The target is an SGNH/GDSL hydrolase family protein from Brevibacterium.

Target sequence: MKELDLTSRATWVFTGDSITQGVFHTYGSRSWVELVSEQVRWELRRVQDIVINSGVSAWTALEINADFEYLVGRFNPQVLNVSLGTNDALDGESGLTNFQRRLAEIVQQGHGIRATVVLHTPVLVMPDAPVPRRKWMTAYAEAIRNVAEAEDALLVDHEQHWRQHFGAEAPTAWMDDSTHPNAVGHRHIAEITLQALRLGSLREPF

Starting nanobody, numbered sequentially like the target: QVQLQESGGGLVQAGGSLRLSCAASGNTYGLLRMGWYRQAPGKEREFVAAIAITGNSNYADSVKGRFTISRDNAKNTVYLQMNSLKPEDTAVYYCASEEYDYWGQGTQVTVSS

A model of the two together, with the target as the first chain:
Amino acid sequence: MKELDLTSRATWVFTGDSITQGVFHTYGSRSWVELVSEQVRWELRRVQDIVINSGVSAWTALEINADFEYLVGRFNPQVLNVSLGTNDALDGESGLTNFQRRLAEIVQQGHGIRATVVLHTPVLVMPDAPVPRRKWMTAYAEAIRNVAEAEDALLVDHEQHWRQHFGAEAPTAWMDDSTHPNAVGHRHIAEITLQALRLGSLREPF
Amino acid sequence: QVQLQESGGGLVQAGGSLRLSCAASGNTYGLLRMGWYRQAPGKEREFVAAIAITGNSNYADSVKGRFTISRDNAKNTVYLQMNSLKPEDTAVYYCASEEYDYWGQGTQVTVSS
Repeated sequence: MKELDLTSRATWVFTGDSITQGVFHTYGSRSWVELVSEQVRWELRRVQDIVINSGVSAWTALEINADFEYLVGRFNPQVLNVSLGTNDALDGESGLTNFQRRLAEIVQQGHGIRATVVLHTPVLVMPDAPVPRRKWMTAYAEAIRNVAEAEDALLVDHEQHWRQHFGAEAPTAWMDDSTHPNAVGHRHIAEITLQALRLGSLREPF
Repeated sequence: QVQLQESGGGLVQAGGSLRLSCAASGNTYGLLRMGWYRQAPGKEREFVAAIAITGNSNYADSVKGRFTISRDNAKNTVYLQMNSLKPEDTAVYYCASEEYDYWGQGTQVTVSS
């Protein structure tokens, strides 16, 4: 399994959708990206690393692929985290081939600028989520796993971790609505990300 | 709160055209991505087309080249121009907003042989 090469300072880009953007649904608490940033920059003593969040609410692989230079490339990152699938799954079965292709192109663009690319599967949703999302999220998570293997990207498999602990449905206590995690959910996304990337564990706040 | 109202459905012969409209009202500031979905009798709702506020669009393979999605941001309205209609396009067509999980009540499109 590939590991991050952190022998020198790095610029990190996290891109994706509303869950990456992390506005509103945590009500001012730190998003998973902010928690990872604190762990990397403070707890791991990488004080010169820069973390950029270019997640955009409602975005899918289509928008990220089409606007890669603006959202990612201009920052010249050494580590690129891509978290997509939740909005893409609304396209159902007929969108799956395009999603897989566009995600592969995003990875290829990341490798083209010499970034280490990390793909994230989506977290689970609640039973009252829209039917196309609820029905097709698992297939989109599998597409992400397939792209990570085919394109030689790192994988953080949130969907698998949540499923192993909760079964098919997101726990109410971790969600702000049927689809978006709250602050507790964001903390667990950060913890899974840190574990998968071997970046330690979050410290409990005093 | 957002309300979505579809219009423009109806009965049309194969090879014909229809234009669907979806008017959004209420608190529309967060309508960053809008889509059209359809549900044929006995089948599950499936994706047809979507358009971001930027104009970027995506289509199901079965409609690519025949359908065009567009939006008028000033009117908070999304359109689906459906050309070269086939009997398999017969369905109830729904407009949706992803971010708020809002759906319209649907408009029937029936394509006869």

All structures and binding changes here were computed, not measured.

## Trial 1: position 99

There was reason to expect that E99I would weaken binding, so the starting design remained the incumbent. The binder's CDR3 Glu99 had only grazed the target's Ala58 and His180, yet with isoleucine the nanobody could not be placed reliably. That site may prefer a polar group.

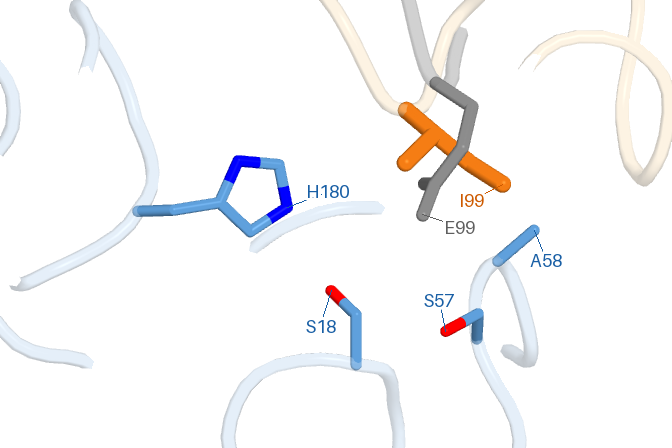
E99I near target Ser18, Ser57, Ala58 and His180, with the old side chain gray, the new one orange and target residues blue. Each close-up shows one of several predicted models, with close polar atoms joined by dashes; some don't hold up in repeat predictions, and the text doesn't count them.

## Trial 2: position 32

With L32F, predicted binding was looser than the incumbent's. The binder's Leu32, in CDR1, had rested against the target's Ser57. The variant had no dependable pose, so I can only suggest that a rigid ring fitted there less well.

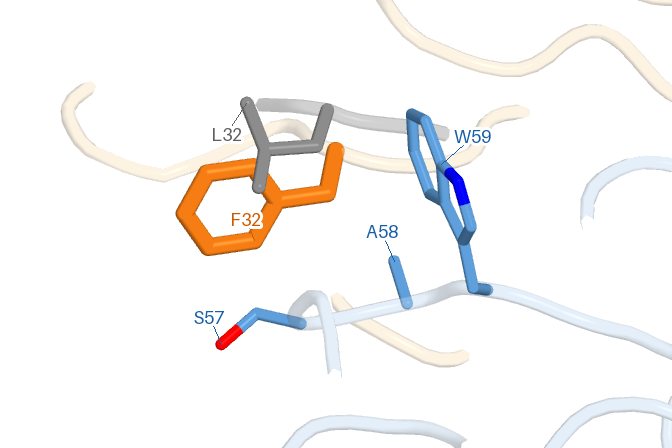
L32F beside target Ser57, Ala58 and Trp59.

## Trial 3: positions 52, 56 and 101

Adding A52S, N56E and D101L was expected to weaken binding, and left the pose uncertain. In CDR2, Ala52 had packed against the target's Trp59 and Glu63, while Asn56 skimmed Leu62, Glu63 and Ala66. The binder's Asp101 had contacted target Pro130, paired with Arg133 and hydrogen-bonded to Ser178. Leucine cannot make those polar bonds, although a new negative charge near Glu63 was also suspect.

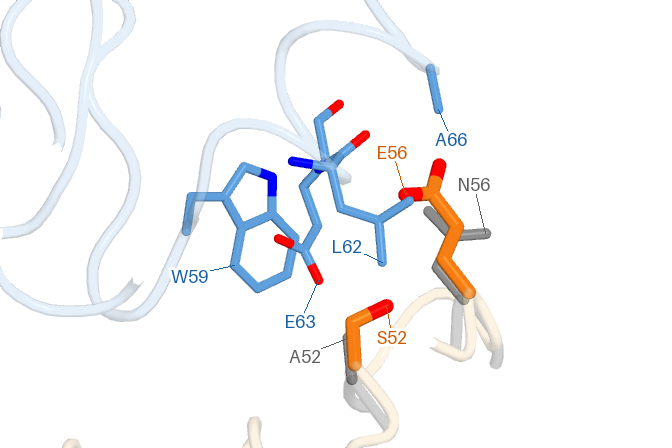
N56E and A52S laid onto the earlier pose, with target Trp59, Leu62, Glu63 and Ala66.

## Trial 4: positions 56 and 99

N56R with E99N gave reason to expect weaker binding. Both original residues had met the target only lightly, and no trustworthy placement emerged. Arginine might have seemed a good partner for the target's Glu63, but any benefit was hidden in a pair that also removed the binder's charge at 99.

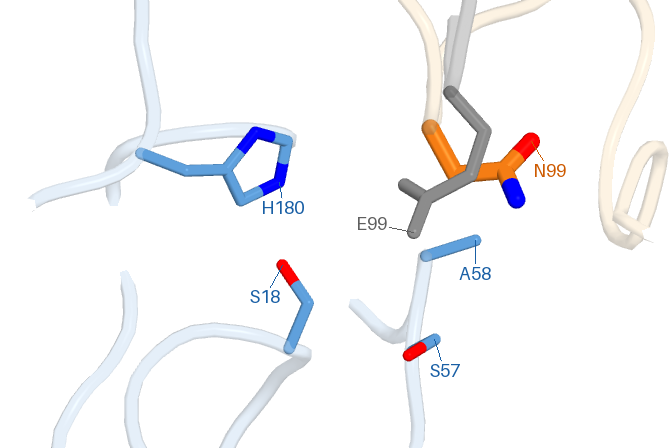
E99N near target Ser18, Ser57, Ala58 and His180.

## Trial 5: positions 32 and 58

The L32P and N58L variant was modelled as looser than the incumbent, with an unresolved pose. The binder's Asn58, in CDR2, had hydrogen-bonded to the target's Asp91 and Arg102, which a leucine side chain cannot do. Proline may also have distorted CDR1 where it met target Ser57.

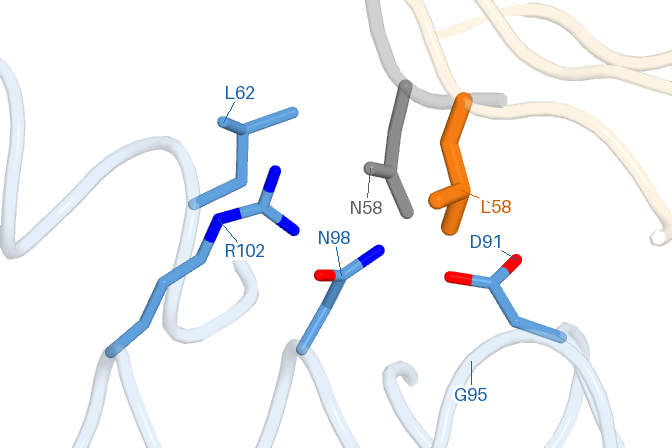
N58L among target Leu62, Asp91, Asn98 and Arg102.

## Trial 6: positions 58 and 99

Introducing N58P and E99N was predicted to weaken binding. Proline removed the amide that had reached the target's Asp91 and Arg102, and asparagine neutralized the binder's acid near target His180. Without a settled pose or separate variants, I could not divide the blame.

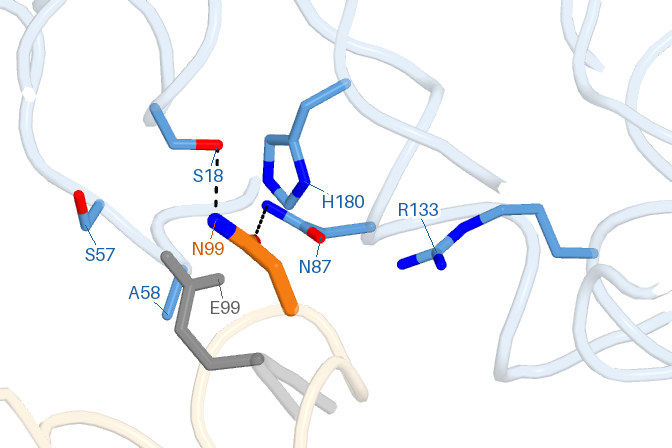
E99N with target Ser18, Ala58, Arg133 and His180.

## Trial 7: positions 52, 59 and 99

For A52G, Y59F and E99V, there was reason to expect much weaker binding. Glycine removed the binder's methyl group against target Trp59 and Glu63, and valine put another hydrophobic residue near target His180. The binder's Tyr59, in CDR2, had made no consistent contact. No credible pose remained to explain the size of the drop.

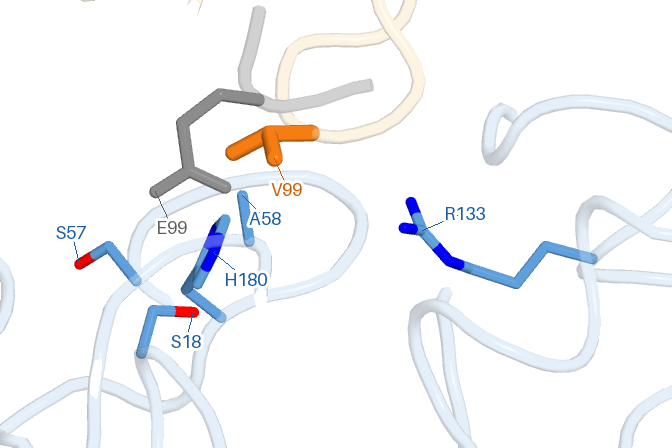
E99V laid onto the earlier pose, near target Ser18, Ser57, Ala58 and His180.

## Trial 8: position 32

L32E left the binder looser than the incumbent in the prediction, with no clear placement. Glutamate replaced the leucine that had lain against the target's Ser57. Partly burying a charge without a partner is costly, which may have been the trouble.

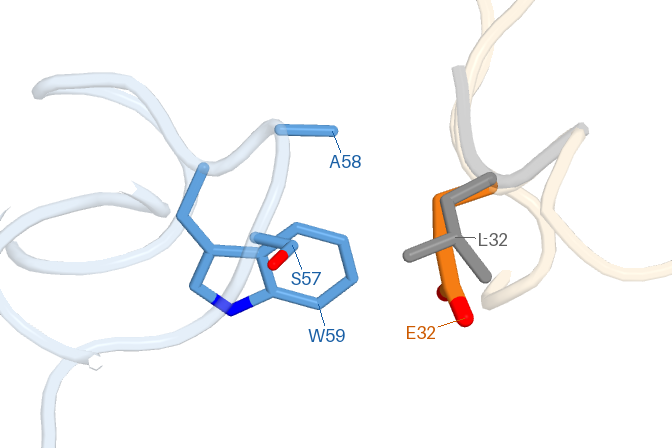
L32E laid onto the earlier pose, beside target Ser57, Ala58 and Trp59.

## Trial 9: positions 32 and 58

Adding L32F and N58I was expected to loosen binding, and the pose was again doubtful. L32F had already been unfavorable alone, so this said little about isoleucine, although that side chain could not replace Asn58's hydrogen bonds to target Asp91 and Arg102.

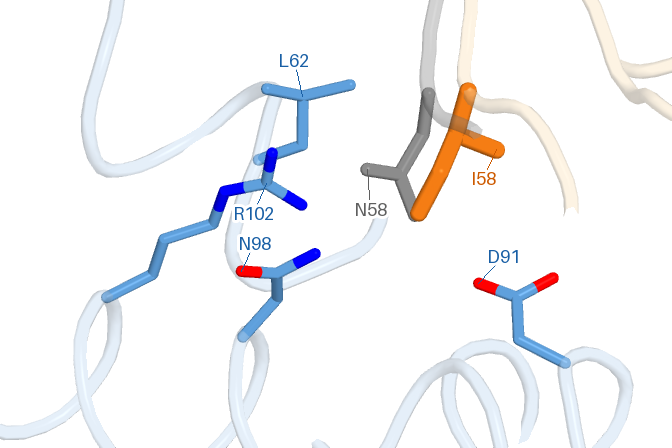
N58I among target Leu62, Asp91, Asn98 and Arg102.

## Trial 10: position 33

There was reason to expect that R33H would weaken binding. The binder's Arg33, in CDR1, had lain against target Thr60 and formed salt bridges with Glu63 and Asp91. Histidine is shorter and mostly neutral, so it probably could not serve this acidic patch, though no reliable pose confirmed that.

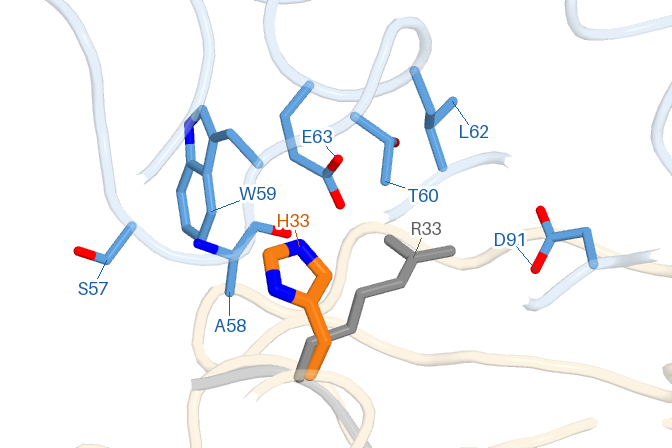
R33H laid onto the earlier pose, with target Thr60, Glu63 and Asp91.

## Trial 11: positions 32, 52 and 98

With L32R, A52I and E98Y, computed binding was looser than the incumbent's. All enlarged side chains already touching the target: Leu32 at Ser57, Ala52 at Trp59 and Glu63, and the CDR3 residue Glu98 at Leu90. Crowding was plausible, but the pose was too uncertain to locate it.

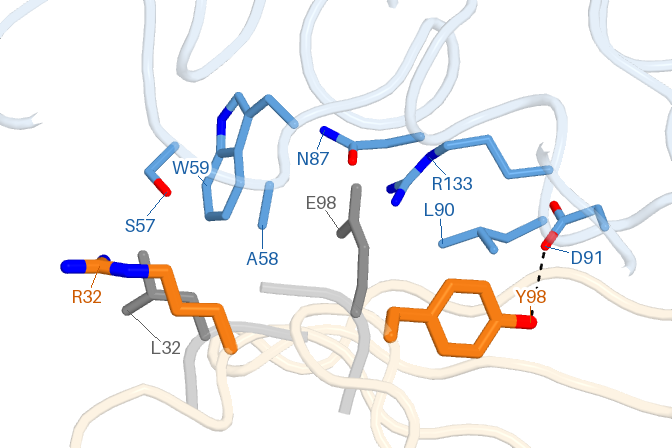
E98Y and L32R with target Ser57, Trp59, Asn87 and Leu90.

## Trial 12: positions 58 and 99

Adding N58D and E99D was predicted to tighten binding, and this variant became the incumbent. The binder's Asp58 exchanged asparagine's hydrogen bonds for a salt bridge with target Arg102 and packing against Leu62, despite sitting near the like-charged Asp91. Its Asp99 settled against target His180, which the longer glutamate had only brushed. Either substitution, or both, could have supplied the gain.

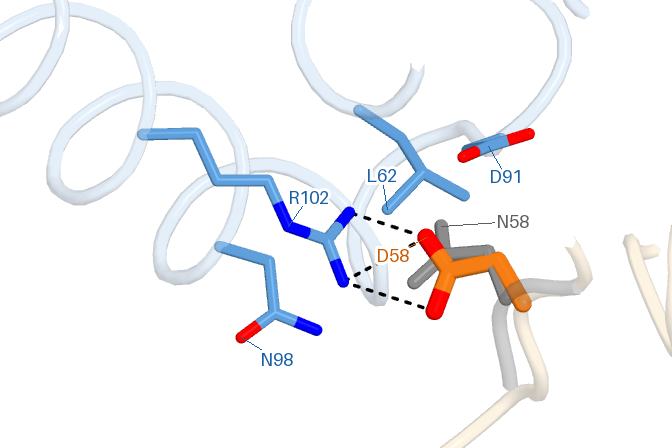
N58D among target Leu62, Asp91, Asn98 and Arg102.

## Trial 13: positions 33, 54 and 56

R33Q, T54I and N56P together gave reason to expect far weaker binding, and no convincing pose. In the incumbent, Arg33 had paired with target Glu63, while the CDR2 residues Thr54 and Asn56 lay against target Trp59 and Leu62, respectively. Losing the positive charge echoed R33H, but proline could also have reshaped CDR2.

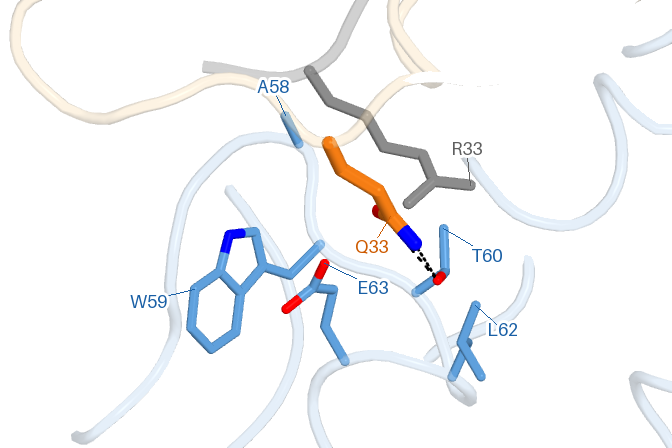
R33Q near target Trp59, Thr60 and Glu63.

## Trial 14: position 32

The L32I variant was predicted to be looser than the incumbent. Isoleucine kept leucine's contact with the target's Ser57 and also reached Ala58 and Trp59, so the contacts did not explain the loss. With phenylalanine and glutamate also unfavorable alone, this position may need leucine's particular shape.

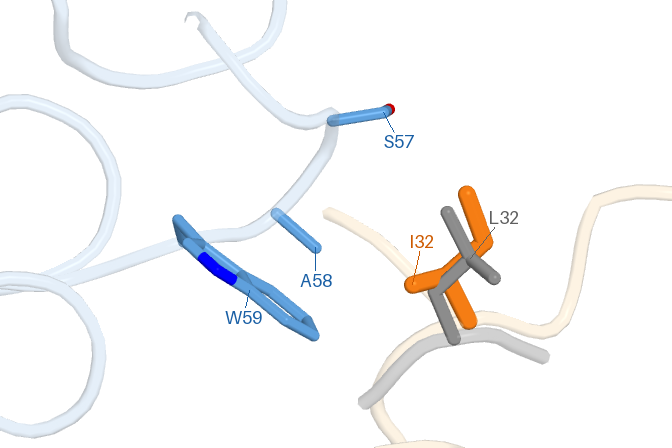
L32I beside target Ser57, Ala58 and Trp59.

## Trial 15: position 100

Adding Y100F was expected to make binding much tighter, and it was carried forward. The binder's CDR3 Tyr100 had rested on target Leu90, whereas phenylalanine packed against Phe24 and His25. Elsewhere, the binder's framework Arg45 gained a hydrogen bond to the target's Val131 backbone, and its Asp101 gained one to Thr179. Removing the hydroxyl probably let the ring settle among aromatic neighbors without burying a polar group, adjusting the surrounding fit.

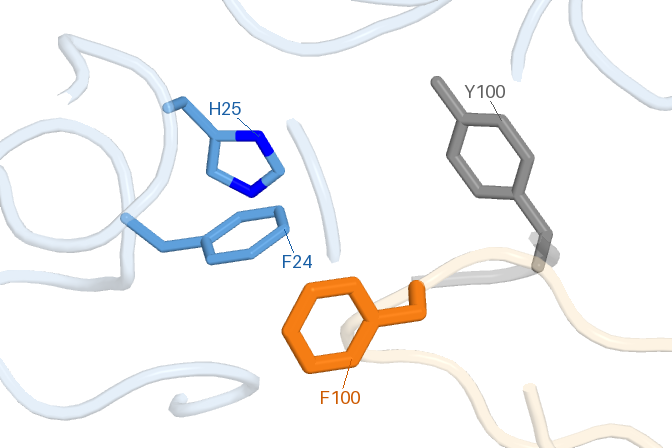
Y100F with target Phe24 and His25, the old binder laid onto the new pose.

## Trial 16: positions 54, 99 and 100

With T54I, D99E and F100Y, there was reason to expect much weaker binding, and the incumbent stayed. The binder's Ile54 still touched target Trp59. Its Glu99 hydrogen-bonded to target His180 but gave up aspartate's packing against Ser57 and Ala58, and Tyr100 held no lasting contact. Binder Arg45 lost its bond to Val131, and Arg33 lost a salt bridge that the incumbent made with Asp91. Given the previous trial, restoring tyrosine was probably a major cause.

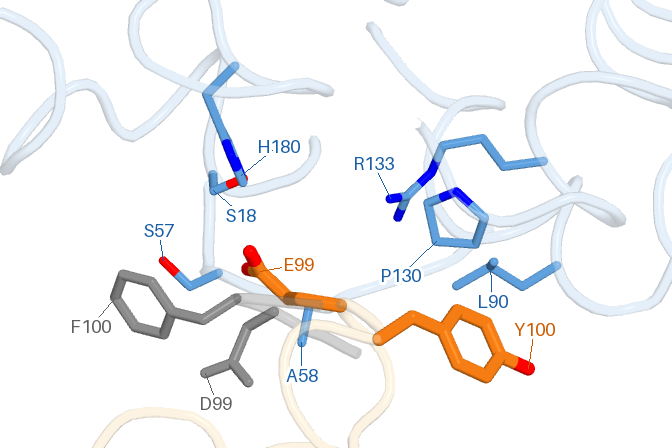
D99E and F100Y with target Ser57, Ala58, Leu90 and His180.

## Trial 17: positions 52, 54 and 98

The A52S, T54R and E98I variant was modelled as about level with the incumbent and was not kept. The binder's Ser52 retained alanine's contacts, and Arg54 stayed on target Trp59 while adding a salt bridge to Asp67. Its Ile98 packed against target Asn87 as well as Leu90, but lacked the backbone hydrogen bond Glu98 had made to Arg133. Gains and losses may have cancelled.

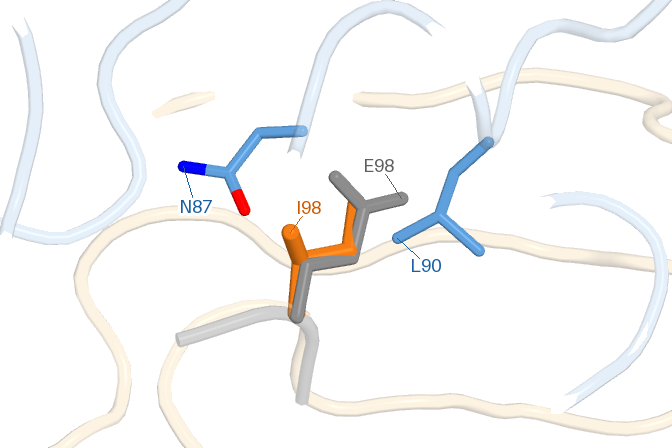
E98I beside target Asn87 and Leu90.

## Trial 18: positions 52, 57 and 98

Adding A52S, S57D and E98I was predicted to tighten binding, and all were kept. The binder's Ile98 again packed against target Asn87 and Leu90, this time preserving the backbone bond to Arg133. Its Ser52 touched target Glu63 but no longer Trp59, and Arg33 lost the bridge to Asp91. In CDR2, Asp57 merely skimmed target Leu62, as serine had. The edge over the previous variant therefore came from keeping Thr54, adding Asp57 or both, perhaps indirectly.

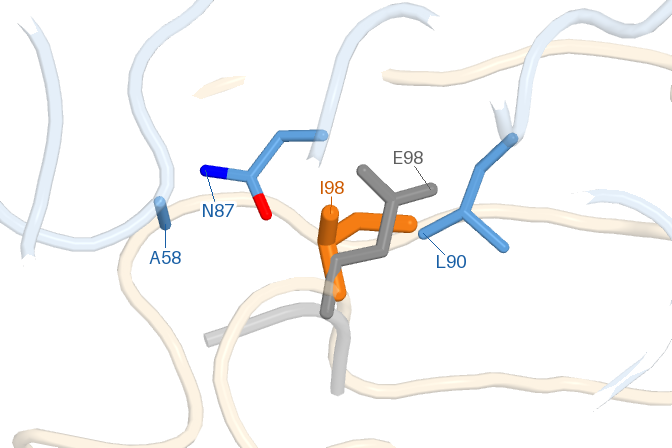
E98I with target Ala58, Asn87 and Leu90.

## What the target wants

The best design came from trial 18 and carried A52S, S57D, N58D, E98I, E99D and Y100F. Its modelled interface was confident, and its predicted binding far stronger than the starting design's.

Final sequence: QVQLQESGGGLVQAGGSLRLSCAASGNTYGLLRMGWYRQAPGKEREFVAAISITGNDDYADSVKGRFTISRDNAKNTVYLQMNSLKPEDTAVYYCASIDFDYWGQGTQVTVSS

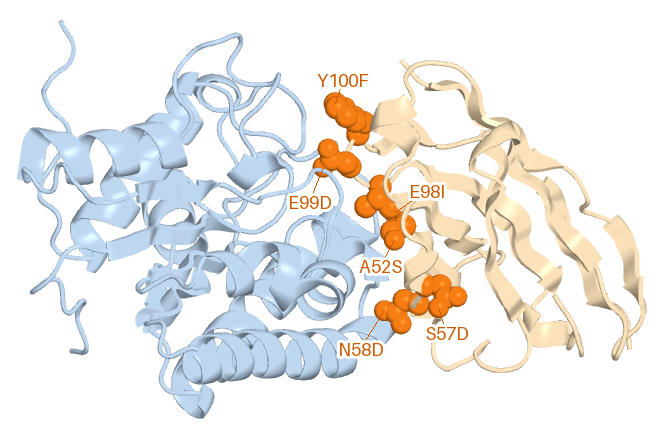
The final complex, with the target pale blue, the binder pale orange and side chains that differ from the start as orange spheres.

In the binder's CDR3, the predictions favored phenylalanine at 100 against target Phe24 and His25, the only gain traced to a single substitution. They favored aspartate at 99, which finally hydrogen-bonded to target Ser18 and the Ala58 backbone, and retained Asp101 against target Pro130, Arg133 and Thr179. Isoleucine at 98 plausibly suited target Leu90, though it was never tested alone.

In CDR1, they favored Leu32 against target Ser57 and the long, positive Arg33 opposite Glu63. The preferred CDR2 had small residues at 52 and 54 beside target Glu63 and Trp59, and Asp58 facing Arg102, all on evidence from combined substitutions. The framework contributed too, with Tyr37 on target Leu90 and Pro132, Glu44 paired with Lys135, Arg45 bonded to Val131, Phe47 on Asp91 and Trp103 on Pro130, though none was varied.

The predictions argued against tyrosine at 100, replacing Leu32 or Arg33, and hydrophobic residues at 99. Less directly, they discouraged hydrophobic residues at 58 and prolines in CDR1 or CDR2. Extra contacts alone did not ensure better predicted binding, and the changes that fared best were mostly small adjustments of size, charge and polarity.